Designing a minibinder against inosine-5'-monophosphate dehydrogenase

The target is inosine-5'-monophosphate dehydrogenase, an enzyme of guanine nucleotide synthesis. The sequence used here may represent just one of its domains.

Target sequence: MRARNLMTPDPYCVTARTPVSQIMRAMLDKSISAVMVLGDDGKLIGLVSEGDLVRRQDSSHQKKVNHWLALLAEGEALNLEFLHSLQLGEQTAASVMSSPVITVEEDADLAQIADLLLKRGIKRVPVTRDGRLVGVVSRRDILRALLDQES

Starting binder, 93 residues long: SNEEEAQRLIKRLRKLVAKYFKFAKTLKTYDDAQEDRKAFMSVMDMVRNKLEKLGSKSALKQYEEILKKVYAFQAENNKRLFKLEDEREAANQ

Predicted complex (target, then binder):
């Protein structure tokens, strides 16, 4: 079995500037657990999963954000209005996505895909044809294909 | 003025990016680097949102130039981190 036979084709794509709220809405409305992030040239640059969005609620993440904010404001301890004004507005795919994105070509076989998912500890892998995104293979896609093989 | 504030913010961002590049090179695992990267990119988004409200097209163009350098750095740093991970796995064999 090859990636092109295993994959869910035409995965949902967004841009780096797509707001997180729009991504969450799309995940819920379409019942999908990940979206692909495309750059200006149409190339895959990242992936946003439900896990990426949940991990942002972790207090460890908030502390790291505060660290970088403090360094941005360094030397202006009296500029609390500046810091407050920065925290208004919405985060985008650029800030939540996983990158780099490990991919497979459409001709990759099941063993190559399974090995990659296990070795890198990832739940899914985008599929490309000549550098262009054509699908995604998840662990569930593999199970579905194995079950269908029995019929 | 809004333009002066926007240019000051760009100057601060350039200094912040230099600190980010320096700190990111000290991280030894892909997972730690990804968590730091996501936190840093949250601040990048905050800066961009502020520049949009200030209405400076010049500062937004400078922001996009800075962002390209950040992405290029991240791509190279991730190659370094994947190589380190592979070396650790080989050493554990």
């Amino acid at each position: 079995m090859r990636a092109r036979n295993l994959m869910t084709p035409d995965p949902y794509c967004v841009t780096a500037r797509t707001p997180v709220s729009q991504i969450m809405r799309a995940m819920l409305d379409k019942s999908i657990s990940a979206v692909m992030v495309l750059g200006d040239d149409g190339k895959l640059i990242g992936l946003v999963s439900e896990g990426d969005l949940v991990r942002r609620q972790d207090s460890s993440h908030q502390k790291k954000v505060n660290h970088w904010l403090a360094l941005l404001a360094e030397g202006e301890a009296l500029n609390l209005e500046f810091l407050h004004s920065l925290q208004l507005g919405e985060q985008t795919a650029a800030s939540v996505m996983s990158s780099p994105v490990i991919t497979v070509e459409e001709d990759a076989d099941l063993a190559q895909i399974a090995d990659l998912l296990l070795k890198r500890g990832i739940k899914r892998v985008p599929v490309t044809r000549d550098g262009r995104l054509v699908g995604v293979v998840s662990r569930r896609d593999i199970l579905r294909a194995l079950l269908d093989q029995e019929s | 003025s809004n333009e002066e504030e926007a240019q000051r913010l760009i100057k601060r961002l350039r200094k912040l990016v230099a600190k980010y590049f320096k700190f990111a090179k000290t991280l030894k695992t892909y997972d730690d680097a990804q968590e730091d990267r996501k936190a840093f990119m949250s601040v990048m988004d905050m800066v961009r949102n502020k520049l949009e409200k200030l209405g400076s097209k010049s500062a937004l163009k400078q922001y996009e130039e800075i962002l390209k350098k950040v992405y290029a750095f991240q791509a190279e740093n991730n190659k370094r981190l994947f190589k380190l991970e592979d070396e650790r796995e080989a050493a554990n064999q």

The target's site includes a hydrophobic helical patch around Trp68, Leu69 and Leu72, a largely polar stretch from Glu90 to Pro100, and charged residues such as Arg17, Glu76 and Arg120. The binder meets it with three helices. Helix 1 lies against the hydrophobic patch, helix 2 spans the patch and the polar stretch, and helix 3 reaches the target's Pro100 and Arg120.

Binding was never measured, so every structure and outcome here is a computed prediction. Each step alters the working design, meaning the best so far, and is compared with it. All changes are to the binder.

1. Phe40Met/Arg48Tyr, both in helix 2, ranks lower and is dropped. Methionine still rests against the target's Trp68, though without an aromatic ring. Tyrosine stays against the target's Arg17 and ends a close approach of positive charges, but the binder's Asn49 loses its hydrogen bond to the target's Glu90 backbone. Either change could be responsible.

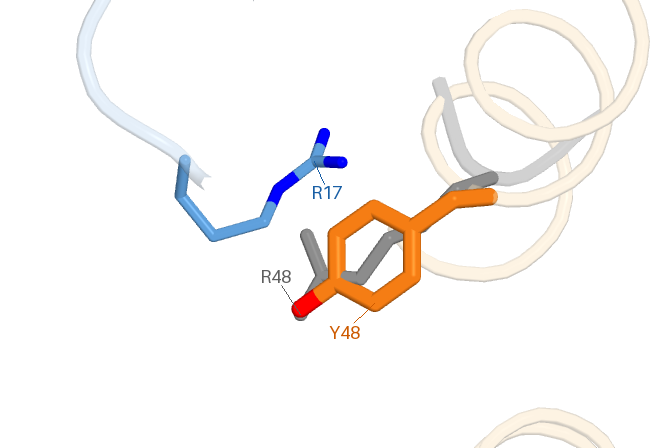
Arg48Tyr beside the target's Arg17, with the old side chain gray, the new one orange and the target blue. These views use one predicted model apiece and draw its polar contacts as dashes; the text goes by what most predictions agree on, which may be fewer bonds.

2. Arg12Lys/Arg37Trp is predicted to strengthen binding, and both changes enter the working design. In helix 1, lysine keeps the salt bridge to the target's Glu76 but gives up hydrogen bonds to its Leu72 and Glu74 backbone. In helix 2, tryptophan loses a hydrogen bond to the target's Met97 backbone and only grazes Met97 and Ser99. The binder's Gln74 takes over from Gln34 in bonding to the target's Ser99 backbone. With so much lost, the contacts do not readily explain the gain.

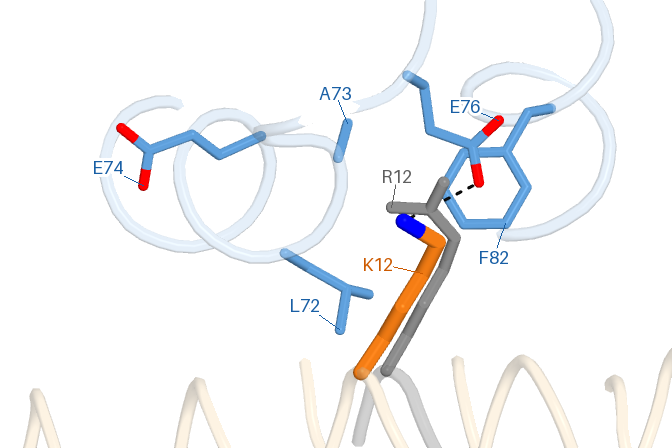
Arg12Lys with the target's Leu72, Glu74 and Glu76.

3. With Met41Ser, in helix 2, predicted affinity decreases, so methionine stays. It only brushes the target's Ala94 and Ser95, whereas serine hydrogen-bonds to the backbone of both. However, the neighbouring binder residue Ser42 loses its backbone hydrogen bond with the target's Gln91. The new bonds may not repay that loss and the cost of taking polar groups out of water.

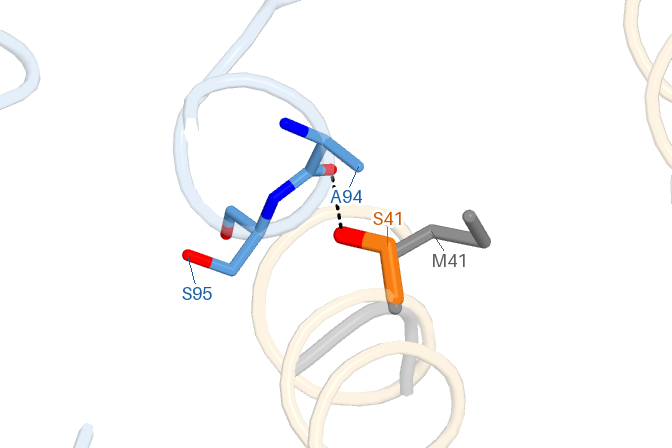
Met41Ser beside the target's Ala94 and Ser95.

4. Leu9Ala, in helix 1, is predicted to be harmful and is discarded. Leucine lies against the target's Phe82, while alanine makes no lasting contact with the target. The likely cost is lost hydrophobic packing, although the backbone bond between binder Ser42 and target Gln91 disappears here too.

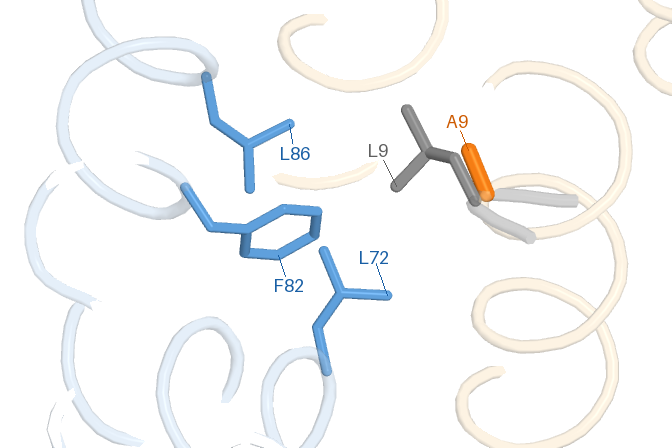
Leu9Ala with the target's Leu72, Phe82 and Leu86.

5. Lys12Tyr/Val47Tyr ranks far lower and is not kept. Tyr12 still touches the target's Glu76 but cannot form lysine's salt bridge. In helix 2, Tyr47 presses on the target's Leu72, which valine hardly reaches. Meanwhile, binder Leu16 loses contact with target Leu71, and binder Val43 with target Trp68. The lost charge may matter, or the added bulk may unsettle the hydrophobic patch.

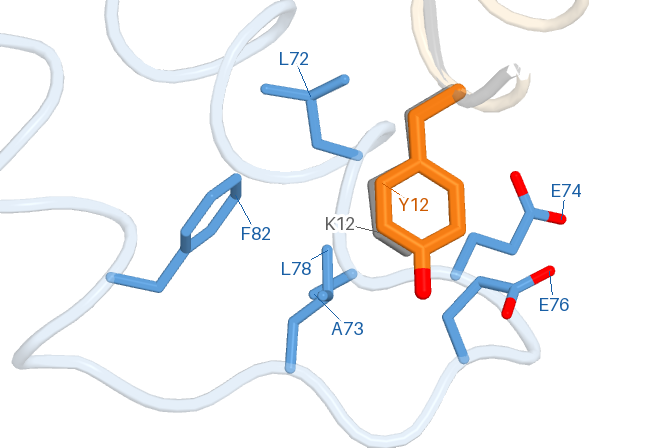
Lys12Tyr with the target's Glu74, Glu76 and Leu78.

6. Tyr20Trp/Tyr30Phe is predicted to weaken binding, and both tyrosines stay. At position 20 in helix 1, either ring meets the target's Trp68. At position 30 in helix 2, neither residue holds a steady contact. The binder even gains polar interactions, including a salt bridge from its Glu35 to the target's Lys64, so the contacts leave this result unexplained.

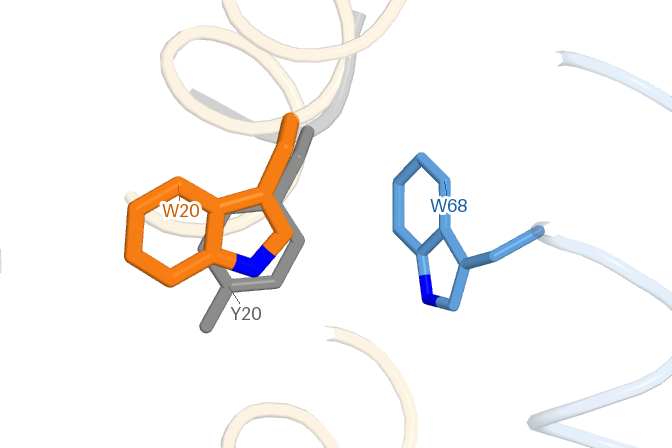
Tyr20Trp beside the target's Trp68.

7. For Met46Pro/Phe82Lys, predicted affinity is lower, and the pair is dropped. Met46 in helix 2 reaches the target's Leu69, Leu86 and Gln87; proline keeps only Leu86 and also tends to distort helices. In helix 3, the binder's Phe82 sits against the target's Ile102 and Arg120, whereas lysine gives up that packing and brings a positive charge near Arg120. Both changes plausibly contribute.

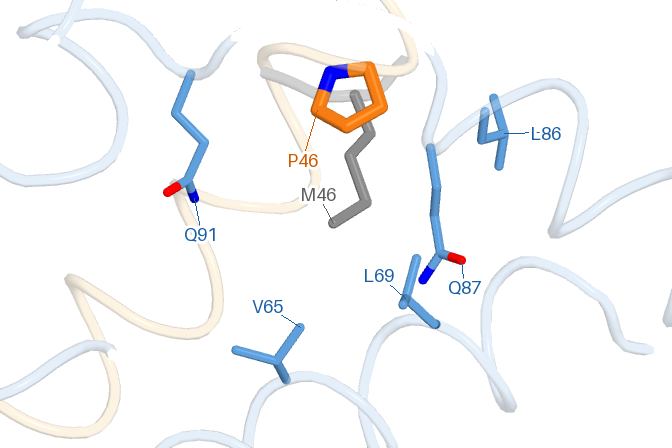
Met46Pro with the target's Leu69, Leu86 and Gln87.

8. Tyr20Asn/Lys50Val is predicted to be very harmful and is rejected. Asparagine still touches the target's Trp68, but offers a small polar amide in place of a broad ring. In helix 2, valine loses lysine's contact with the target's Leu86 and merely skims its Ser85. Both side chains are shorter, so poorer coverage of hydrophobic surface is a reasonable explanation.

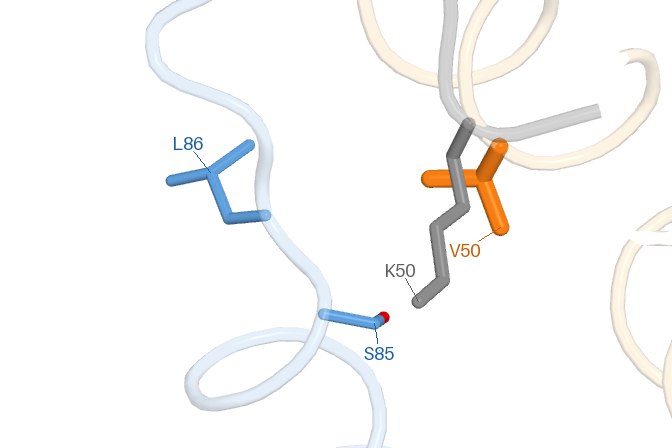
Lys50Val beside the target's Ser85 and Leu86.

9. Leu13Gln/Tyr30Leu is predicted to be harmless, but brings no gain and is not adopted. Position 13 in helix 1 scarcely reaches the target's Leu72 with either side chain, and position 30 again has no steady partner. Elsewhere, the binder's Val43 and Val47 settle against target Leu72, while its Glu85 loses a salt bridge to target Arg120. These shifts may offset each other.

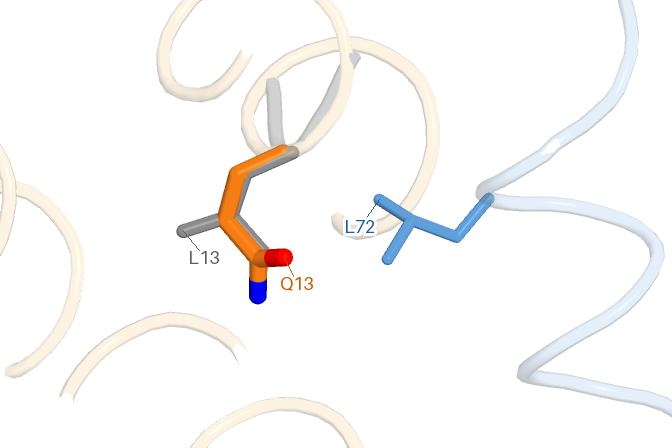
Leu13Gln near the target's Leu72.

10. Asp45Asn, in helix 2, ranks lower, so the working design keeps aspartate. Aspartate forms a salt bridge with the target's Arg17 and hydrogen-bonds to the side chain and backbone of its Thr92. Asparagine finds hydrogen bonds with the target's Glu90 backbone, Gln91 and Thr92, but loses the salt bridge. Because the two side chains are nearly the same size, the comparison suggests that the negative charge matters.

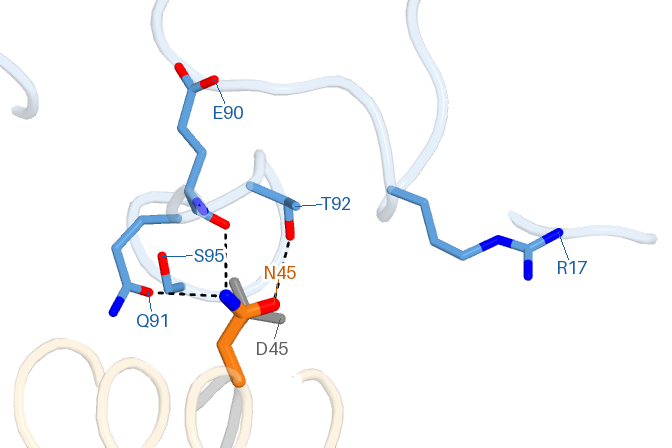
Asp45Asn with the target's Arg17, Glu90, Gln91 and Thr92.

11. With Met41Leu/Met46Ser, predicted affinity decreases sharply, and neither change is kept. Leucine at 41, like methionine, makes only glancing contacts. Serine at 46 touches the target's Leu86 and bonds to its backbone, but no longer reaches target Leu69 or Gln87. Proline loses the same contacts in step 7, which suggests a need for a long hydrophobic side chain, though neither step isolates position 46.

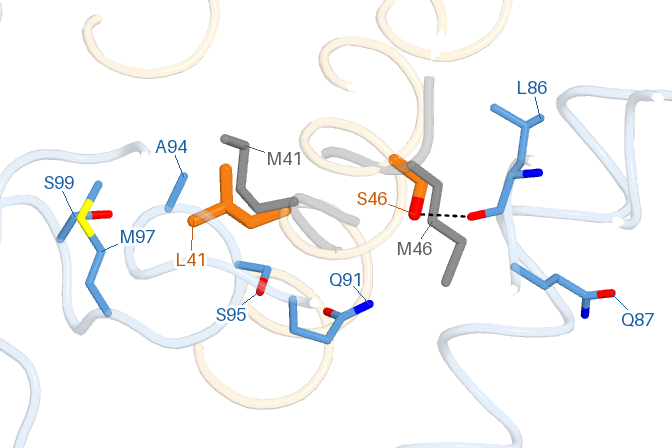
Met46Ser and Met41Leu with the target's Leu86, Gln87, Ala94 and Ser95.

12. Ser42Gly/Gln74His is predicted to weaken binding and is set aside. In helix 2, glycine keeps the backbone bond with the target's Gln91 but loses serine's side-chain hydrogen bonds to target Arg56 and Gln91. Its flexibility may also loosen the helix. In helix 3, histidine retains the bond to the target's Ser99 backbone but leans on Ser99 instead of Pro100. That helix also loses salt bridges to the target's Lys119 and Arg120, leaving several possible causes.

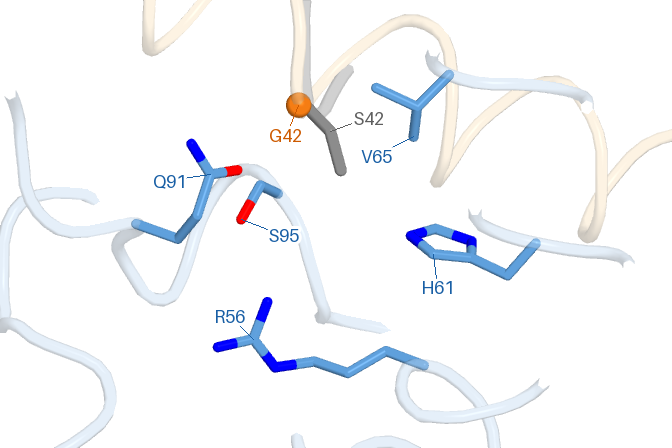
Ser42Gly with the target's Arg56, Val65 and Gln91.

13. Ser42Glu ranks far lower, and serine stays. Glutamate trades serine's hydrogen bonds for a salt bridge to the target's Arg56, a hydrogen bond to its His61, and packing against its Val65, Gln91 and Ser95. These contacts look favorable and do not explain the drop. Perhaps enclosing a larger, charged group here costs more than its interactions return.

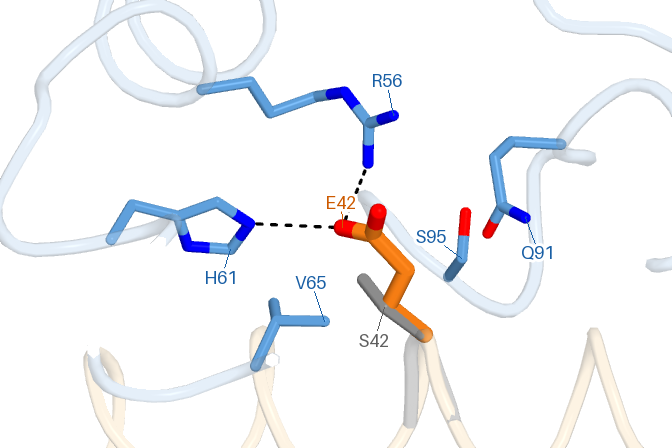
Ser42Glu among the target's Arg56, His61, Val65, Gln91 and Ser95.

14. With Asp45Glu/Phe82Leu, predicted affinity increases, and both changes are carried forward. Glutamate preserves the salt bridge to the target's Arg17 and the bonds to its Thr92, and adds a hydrogen bond to its Ser95. Leucine maintains the packing against target Ile102 and Arg120. The binder's Gln34 also gains contacts with target Ser98 and Ser99, and its Glu35 pairs with target Arg55. Each change keeps its position's chemistry and may refine the fit, but neither can be credited alone.

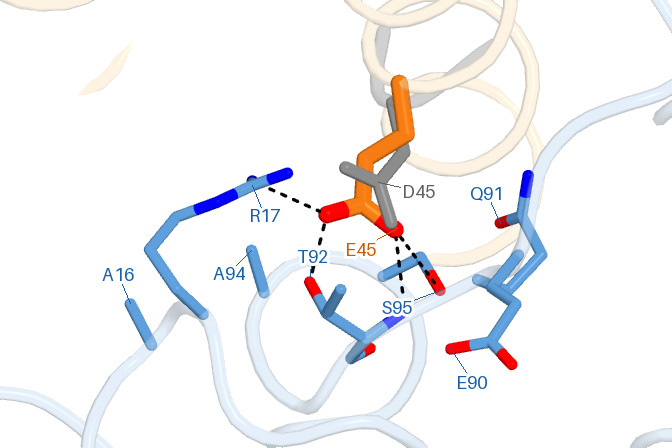
Asp45Glu with the target's Arg17, Gln91, Thr92 and Ser95.

15. Leu16Ile, in helix 1, leaves predicted affinity about the same, so leucine remains. Isoleucine keeps contact with the target's Leu71 and Leu72 but not its Trp68, and binder Ser42 loses its side-chain bond to target Gln91. Neither interaction appears essential, perhaps because other binder residues still cover the patch.

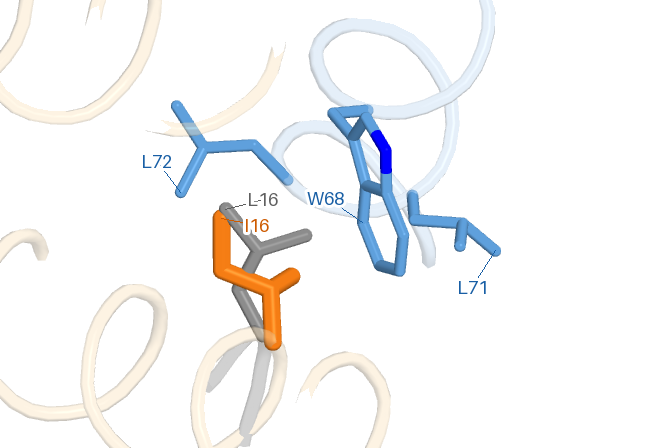
Leu16Ile with the target's Trp68, Leu71 and Leu72.

16. Ala75Ser, in helix 3, is predicted to be harmless, and the working design is left as it is. Both residues make only faint contact with the target's Pro100, and the added hydroxyl finds no partner on the target. Binder Leu82 slips off target Ile102 and binder Ser42 again loses its side-chain bond to target Gln91, without evident cost.

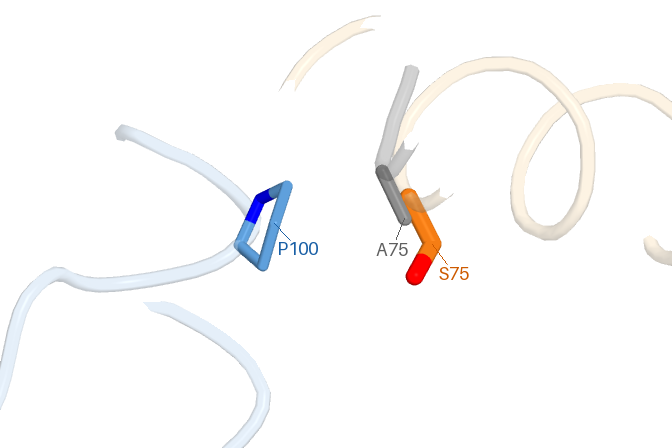
Ala75Ser near the target's Pro100.

17. Asn78Gln, in helix 3, is predicted to be helpful and joins the working design. Asparagine simply rests against the target's Pro100, while glutamine also hydrogen-bonds to that residue's backbone. The extra methylene probably brings the amide within reach of the carbonyl oxygen. Because the change is made alone, the gain can be assigned to it.

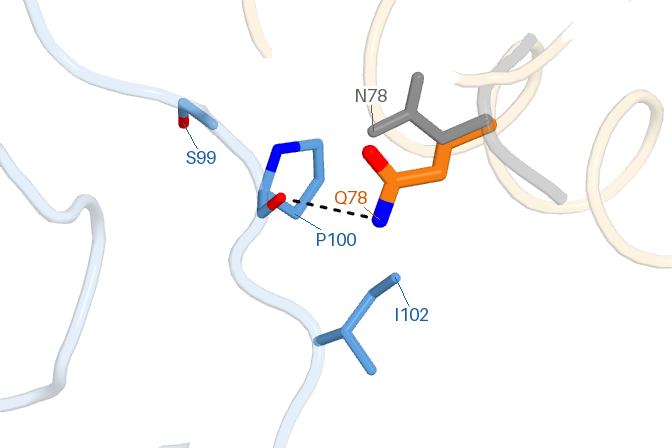
Asn78Gln with the target's Ser99, Pro100 and Ile102.

The best design overall carries Arg12Lys/Arg37Trp/Asp45Glu/Asn78Gln/Phe82Leu. It ranks far higher than the starting binder, and its interface is predicted with confidence.

Final sequence: SNEEEAQRLIKKLRKLVAKYFKFAKTLKTYDDAQEDWKAFMSVMEMVRNKLEKLGSKSALKQYEEILKKVYAFQAENQKRLLKLEDEREAANQ

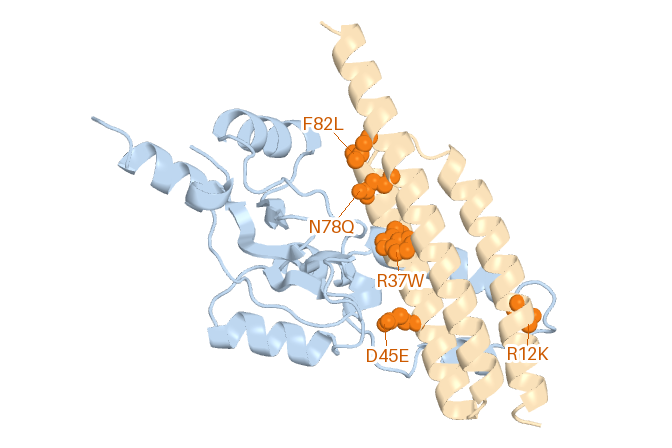
The final complex, with the target pale blue, the binder pale orange and the side chains that differ from the start as orange spheres.

Against this target, the predictions favor broad hydrophobic coverage. The binder's Leu16, Tyr20, Phe23, Phe40 and Val43 gather around the target's Trp68, its Leu9 meets target Phe82, and its Met46 spans target Leu69 and Leu86. Isoleucine is tolerated at 16, but designs with smaller residues at 9, 20 or 46 rank lower, with only position 9 tested alone. Extra bulk is no sure remedy, since the designs containing Trp20 or Tyr47 also rank lower.

Among polar contacts, the predictions favor an acidic residue at binder position 45 facing target Arg17, a small serine at 42 beside target Gln91, and glutamine at 78 reaching the target's Pro100 backbone. Paired changes suggest, less firmly, a positive residue at 12 for target Glu76 and a hydrophobic one at 82 for target Ile102 and Arg120. Tryptophan at 37 belongs to the best design, though its own contribution is unknown.

The predictions argue against neutralizing binder position 45, putting glutamate at 42, or trading methionine at 41 for serine. Each of these changes makes new hydrogen bonds to the target, yet each lowers predicted affinity.